# Editing an antibody Fv against immunity protein 51

The target is immunity protein 51 of a polymorphic toxin system from Actinomycetes.

Target sequence: MAERMTLGEVEGSHSLSFDCGDLPVDDVIVAAGHEPNGYFWEGVAHLVAPDLVPQLELDSEGGMFCAYGPRGVLEGLRRLLKPYLEDGPRIARLIATAESSGFEFPD

Starting Fv, numbered sequentially along each chain: VH: EVQLEESGGGLVTPGGSLRLSCAASGYTIRIFRMSWVRQTPEKRLEWVAFIFRHRGELSYPDTVKGRFTISRDDAKNTLYLQMSSLQSEDTAMYYCTRHRMKRRIYWGRGTTLTVSS VL: QAVVTQESALTTSPGETVTLTCRSSTGSERWLHYVNWVQEKPDHLFTGLIGARNSRLAGVPVRFSGSLIGGKAALTITGAQTEDEAIYFCALWTSKSWVFGGGTKLTVL

This is the structural model for those sequences.
Amino acid sequence: MAERMTLGEVEGSHSLSFDCGDLPVDDVIVAAGHEPNGYFWEGVAHLVAPDLVPQLELDSEGGMFCAYGPRGVLEGLRRLLKPYLEDGPRIARLIATAESSGFEFPD
Amino acid sequence: EVQLEESGGGLVTPGGSLRLSCAASGYTIRIFRMSWVRQTPEKRLEWVAFIFRHRGELSYPDTVKGRFTISRDDAKNTLYLQMSSLQSEDTAMYYCTRHRMKRRIYWGRGTTLTVSS
Amino acid sequence: QAVVTQESALTTSPGETVTLTCRSSTGSERWLHYVNWVQEKPDHLFTGLIGARNSRLAGVPVRFSGSLIGGKAALTITGAQTEDEAIYFCALWTSKSWVFGGGTKLTVL
């Protein structure tokens, strides 16, 4: 279980990032009609961490999720995202529930 | 402080080739996505190449794909745009840009390319 | 093939409020949150004003603000000054590329 999420620093800001496109859950995301890119994962972050994301600066790419902000907030975000990176049934339920309520993923 | 300085522009005949350079200072170019943007004589801005942070992935619009190549030299902290099969429509001021986010763009001062018979 | 449309020119006077708009022919409304606004002044001086989610960039005067109005991205200058005479571009992120608008030339008389 290599750590997929990196907590680091860029130009004096703390950051949380992970690569997209090689996750175990990618096939489930594609089957649900989405691209498993960093923008999709920004959508996931909004859904699972609605109290943390407003404290952060999201800066993802197609191949990478990235957020900047206070270290403690980023550690909280990492804990909330981690189950979704490895659990296909969990990400599938999140997508289905979010779309039934009108949420649009920015993928 | 972040500074971007383009060079290598000039006058080229149609079908010719040219390489633009962008020397970056105040940061390490590999840790940010960078791009080339051009402004035509008609004042239109057009993106012509991206190099992303993640694995150095590249992106080009169809208008330049196959003719233009973006690259970087991490040891020299320099971004390049290799252009070939140049056409009169490629005449423009070319800018090197740095993107921390979709929210913020740092711009160089530009270098002029003129493609004319 | 997205097309981004801006007013070609607008005229205002010092002290007036003026709004510039940016509309895409394609894309979802969520991508309007990724619109950036840049100012071009003489001698090819480009300055970023507004970033994603209508964020004002550091050092930009508070009279500049970004918003979403009626399915368009908008840049509002509240209390225009003569130094605001410039060309203003919006740049729309469409998930895989930037698409620039044609630019709005703002004249302050």

All structures and effects on binding are computed predictions rather than measurements.

## 1. VH Arg53Lys + VH Met101Lys

VH Arg53, in CDR-H2, forms salt bridges with target Asp59 and Glu61, while VH Met101, in CDR-H3, rests against Asp59. Where both become lysine, predicted affinity is preserved, and the starting design remains the current lead. The pose shifts, bringing VH Lys53 to target Asp19 and Cys20, while VH Lys101 adds a hydrogen bond to the target's Ser60 backbone. New contacts apparently offset those lost.

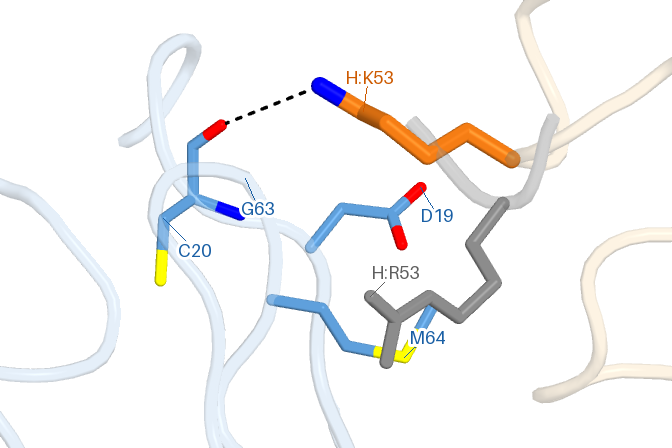
VH Arg53Lys near target Asp19 and Cys20, with the old binder overlaid on the new pose (old side chain gray, new orange, target blue). These views use one predicted model apiece and draw its polar contacts as dashes; the text counts only contacts that most of the models share.

## 2. VH Met101Arg + VL Leu32Gly

VH Met101 touches target Asp59, and VL Leu32 has no lasting contact. With both edits, modelled binding rises, and this design becomes the current lead. VH Arg101 pairs with target Glu42 and hydrogen-bonds to the Leu58 and Asp59 backbone. VL Gly32 makes no steady contact, and three VL hydrogen bonds disappear. Arginine plausibly suits this acidic surface, but either edit could be responsible.

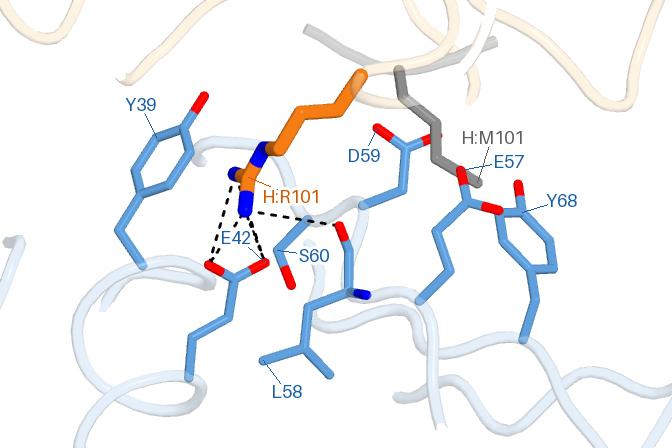
VH Met101Arg among target Glu42, Leu58 and Asp59.

## 3. VL Ser95Arg

VL Ser95, in CDR-L3, makes no steady contact with the target. Relative to the current lead, arginine strengthens the predicted association and is carried forward. It lies against target Tyr39 and hydrogen-bonds to the Pro106 backbone. Its length probably spans a gap that serine cannot, outweighing two salt bridges lost from VH.

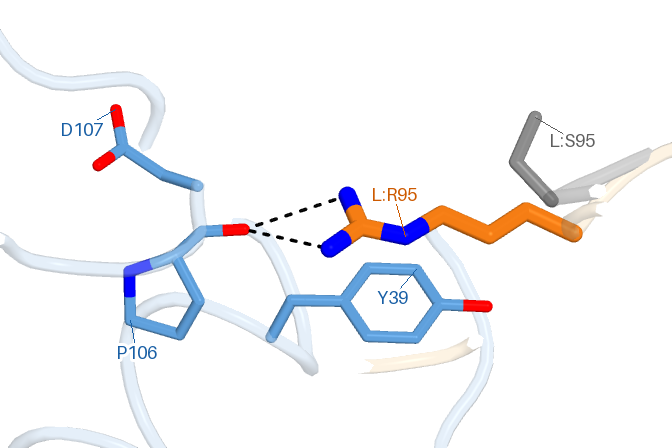
VL Ser95Arg beside target Tyr39 and Pro106, with the old binder overlaid on the new pose.

## 4. VH Arg55Lys

VH Arg55 forms a salt bridge with target Asp19. Lysine, compared with the current lead, is predicted to preserve affinity and is not adopted. It only grazes Asp19, suggesting that the bridge matters little as long as the charge remains.

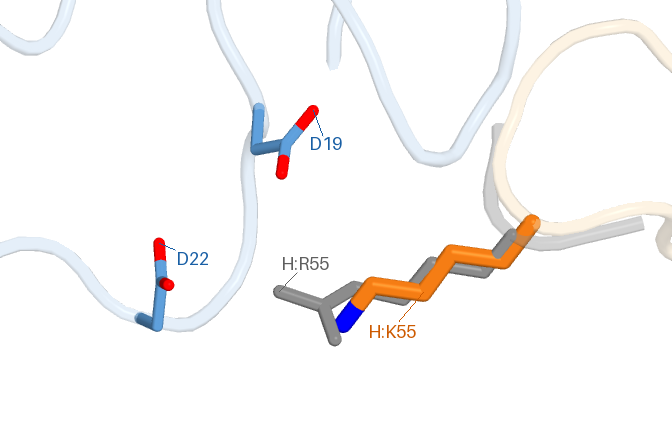
VH Arg55Lys near target Asp19 and Asp22.

## 5. VL Trp31Ser

VL Trp31, in CDR-L1, covers target Glu42, Gly43, His46, Phe103 and Pro106 and hydrogen-bonds to Glu42. With serine here, computed affinity is maintained, leaving the current lead in place. Serine touches only Pro106, bonding to its backbone, while VH Arg53 regains its bridge to target Asp59. The large ring appears dispensable despite its reach.

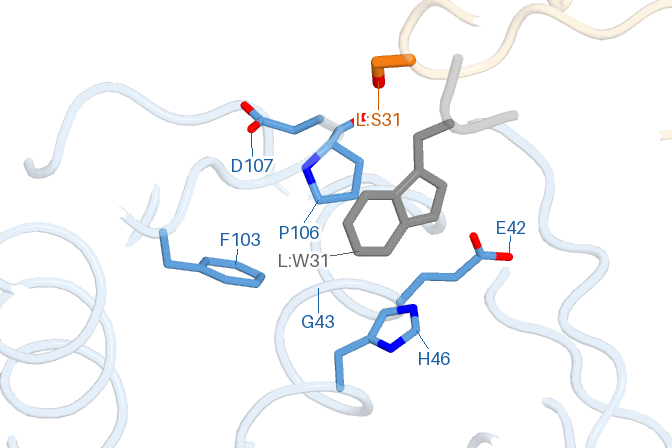
VL Trp31Ser beside target Glu42, His46, Phe103 and Pro106.

## 6. VH Phe52Arg + VH Arg103Glu

VH Phe52 leans on target Glu61, and VH Arg103 pairs with target Glu57. When both are edited, modelled binding drops sharply, and the pair is discarded. VH Arg52 gains a bridge to Glu61, but VH Glu103 loses contact, and the shifted pose costs VH Arg33 and Arg53 some of their hold on Glu61. Charge repulsion at Glu57 and crowding of arginines are both plausible causes.

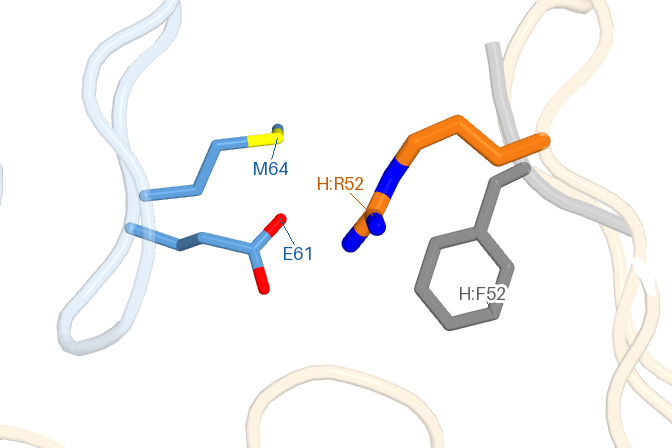
VH Phe52Arg near target Glu61 and Met64, with the old binder overlaid on the new pose.

## 7. VH Arg33Ile

VH Arg33, in CDR-H1, bridges both Asp59 and Glu61 of the target. Relative to the current lead, isoleucine greatly weakens the predicted association and is rejected. Short and uncharged, it hardly reaches Glu61. Three other arginines gain salt bridges without making up the loss, which suggests that the placement of this charge matters.

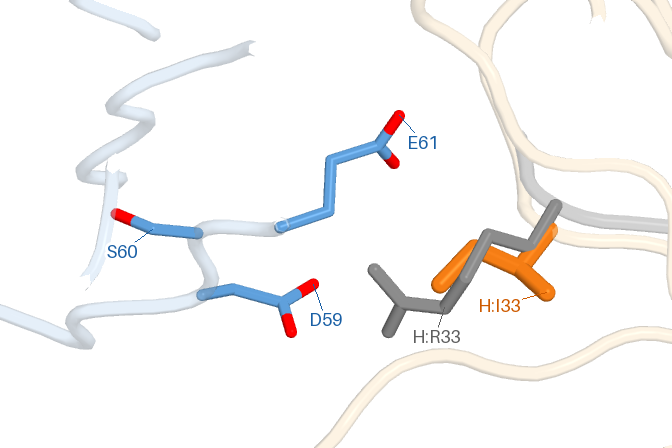
VH Arg33Ile beside target Asp59, Ser60 and Glu61.

## 8. VH Ile31Tyr + VH Phe52Met

VH Ile31 brushes target Val10 and Tyr68, while VH Phe52 sits against Glu61. The pair is predicted to reduce affinity, so the current lead stands. VH Tyr31 contacts Val10 and VH Met52 still meets Glu61, but VH Arg53 loses its backbone hydrogen bond to Glu61. Either edit may unsettle the fit there.

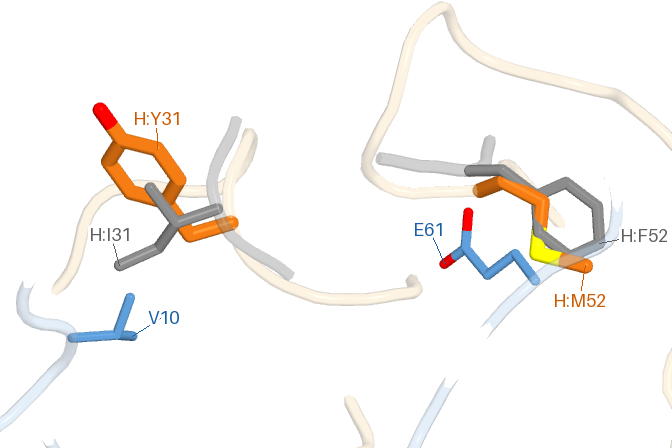
VH Ile31Tyr + VH Phe52Met with target Val10 and Glu61.

## 9. VH Arg53Leu

VH Arg53 pairs with target Glu61, hydrogen-bonds to Tyr68 and the Asp59 backbone, and lies along Met64 and Cys66. With leucine here, predicted affinity falls steeply, and the edit is dropped. No reliable binding arrangement emerges. Since lysine is tolerated within the first round's pair, the position probably needs a long, positively charged side chain.

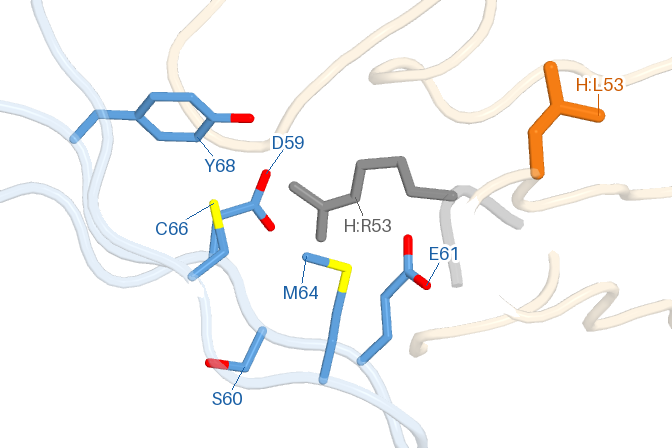
VH Arg53Leu overlaid on the earlier pose, among target Asp59, Glu61, Met64 and Tyr68.

## 10. VH Phe32His + VH Arg53Leu

VH Phe32 lies over target Val10 and Glu11, and VH Arg53 engages Asp59, Glu61 and Tyr68. With both replaced, modelled binding drops far below that of the current lead, which is retained. The Fv docks differently, with VH His32 on target Tyr68 and VH Leu53 on Val10. Losing the arginine could suffice to explain this, and histidine offers no rescue.

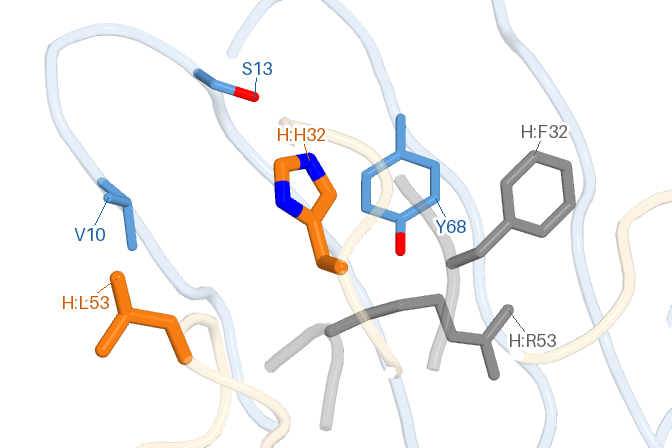
VH Phe32His + VH Arg53Leu near target Val10, Ser13 and Tyr68, with the old binder overlaid on the new pose.

## 11. VH Lys102Ile

VH Lys102 rests on target Glu57 and hydrogen-bonds to it through its own backbone. Relative to the current lead, isoleucine weakens the predicted association and is set aside. Both contacts survive, so they do not explain the result. The loss of positive charge near an acidic residue may.

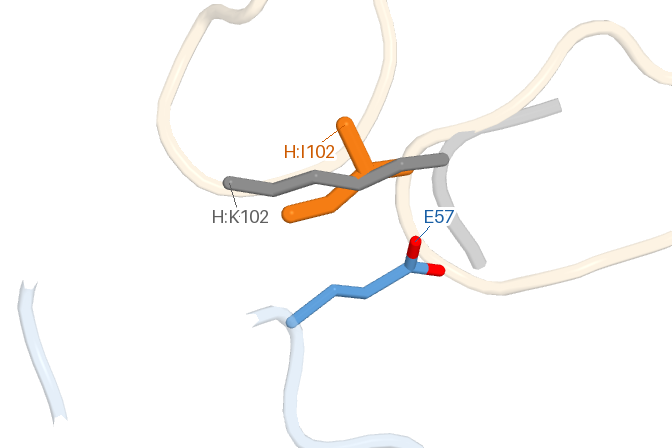
VH Lys102Ile beside target Glu57.

## 12. VH Phe32Asn + VH Lys102Tyr

VH Phe32 covers target Val10 and Glu11, while VH Lys102 adjoins Glu57. Together, the edits are predicted to reduce affinity severely, and neither is kept. The Fv finds no dependable pose. A hydrophobic contact and a positive charge are removed at once, so their shares cannot be separated.

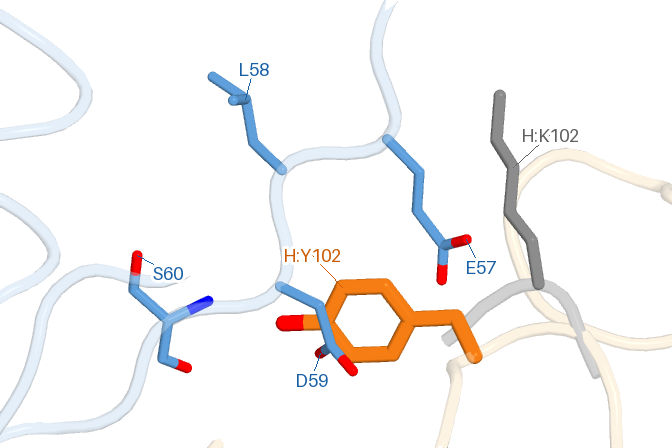
VH Lys102Tyr overlaid on the earlier pose, near target Glu57, Leu58 and Asp59.

## 13. VH Arg101Met

VH Arg101 touches target Asp59 and hydrogen-bonds to the Leu58 and Asp59 backbone. Where methionine is restored, predicted affinity is preserved, and the current lead keeps arginine. Methionine retains only the packing against Asp59, while VH Arg53 and Arg100 gain polar contacts. Arginine thus seems optional here, which cautions against crediting it alone for the second round.

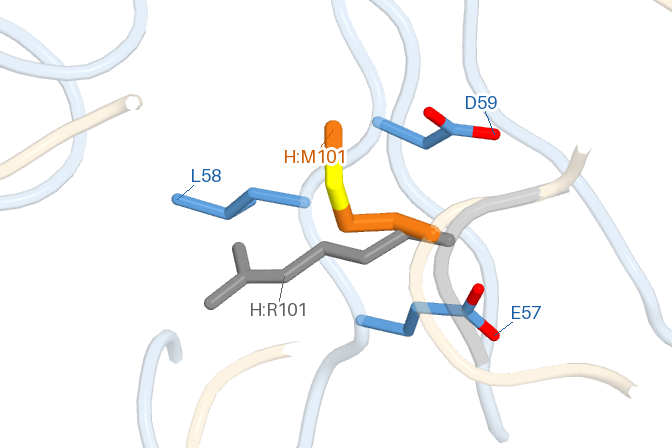
VH Arg101Met beside target Glu57, Leu58 and Asp59.

## 14. VH Ile31Asp + VL Arg30Lys

VH Ile31 lightly touches target Val10 and Tyr68, and VL Arg30 has no stable contact. With both edits, modelled binding rises, giving a new current lead. VH Asp31 sits against Val10, while VL Lys30 remains unengaged. VH Arg53 recovers its bridge to target Asp59, and VH Arg100 bonds to Ser13. The benefit may be indirect and cannot be assigned to either edit.

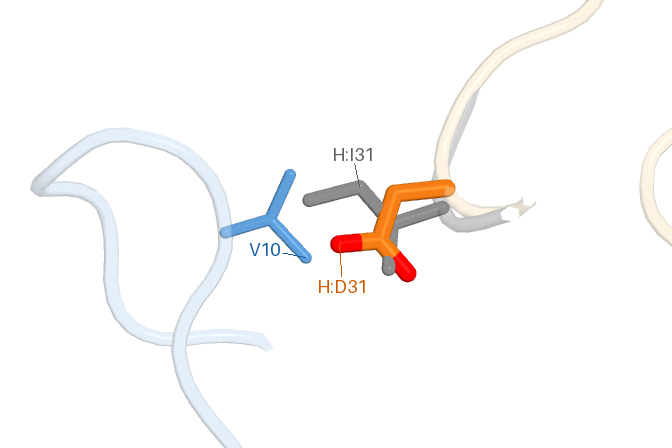
VH Ile31Asp beside target Val10.

## 15. VH Arg98Gly + VH Arg101Lys

VH Arg98 forms a salt bridge with target Glu11, and VH Arg101 forms one with Glu42. Relative to the current lead, the pair weakens the predicted association and is not retained. Both bridges vanish, although VH Lys101 keeps the contacts with target Leu58 and Asp59. Given the earlier tolerance of methionine at VH 101, the glycine is the likelier cause, though it is not tested alone.

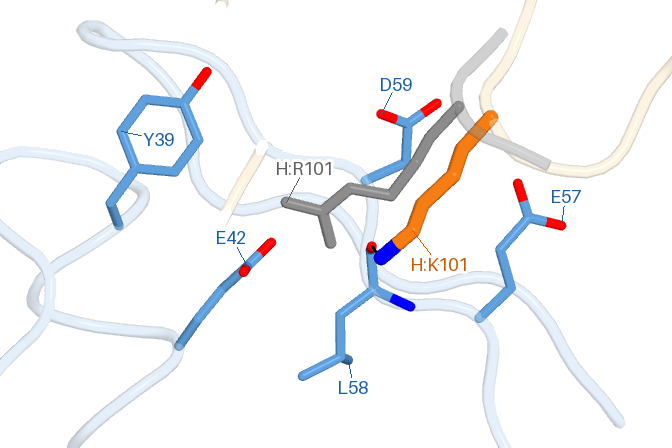
VH Arg101Lys among target Glu42, Leu58 and Asp59.

## 16. VH His54Asn

VH His54 nestles against target Asp19, Gly63 and Met64, with hydrogen bonds to Glu61 and Gly63. Asparagine is predicted to preserve affinity, and the current lead is unchanged. It keeps the Gly63 and Met64 contacts and hydrogen-bonds to Asp19, suggesting that a compact polar side chain suffices.

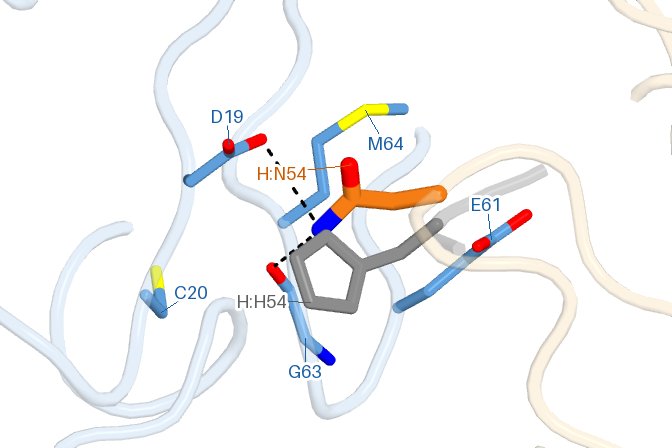
VH His54Asn among target Asp19, Gly63 and Met64.

## What the predictions favor

The best design comes from round 14 and carries VH Ile31Asp + VH Met101Arg + VL Arg30Lys + VL Leu32Gly + VL Ser95Arg. Its interface is modelled with confidence, and it is predicted to bind far better than the starting Fv.

Final sequence: VH: EVQLEESGGGLVTPGGSLRLSCAASGYTIRDFRMSWVRQTPEKRLEWVAFIFRHRGELSYPDTVKGRFTISRDDAKNTLYLQMSSLQSEDTAMYYCTRHRRKRRIYWGRGTTLTVSS VL: QAVVTQESALTTSPGETVTLTCRSSTGSEKWGHYVNWVQEKPDHLFTGLIGARNSRLAGVPVRFSGSLIGGKAALTITGAQTEDEAIYFCALWTRKSWVFGGGTKLTVL

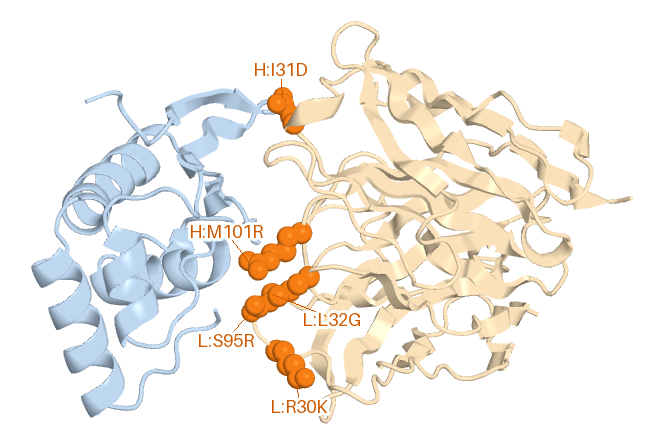
The final complex, with the target pale blue, the binder pale orange and the side chains that differ from the start as orange spheres.

The predictions favor long, positively charged side chains facing the target's acidic loop from Glu57 to Glu61. VH Arg33 and Arg53 anchor the Fv at target Asp59 and Glu61, and VH Lys102 is preferred to isoleucine beside Glu57. VL Arg95, reaching target Tyr39 and Pro106, provides the only gain traced to a single edit.

Paired edits give weaker support for keeping VH Arg98 at target Glu11, VH Arg103 at Glu57, and phenylalanine at VH 32 and 52, against target Val10 and Glu61 respectively. VH 54, 55 and 101 and VL 31 tolerate the single substitutions tried. The changes to avoid are hydrophobic replacements at VH 33, 53 and 102 and, less certainly, an acidic side chain facing target Glu57.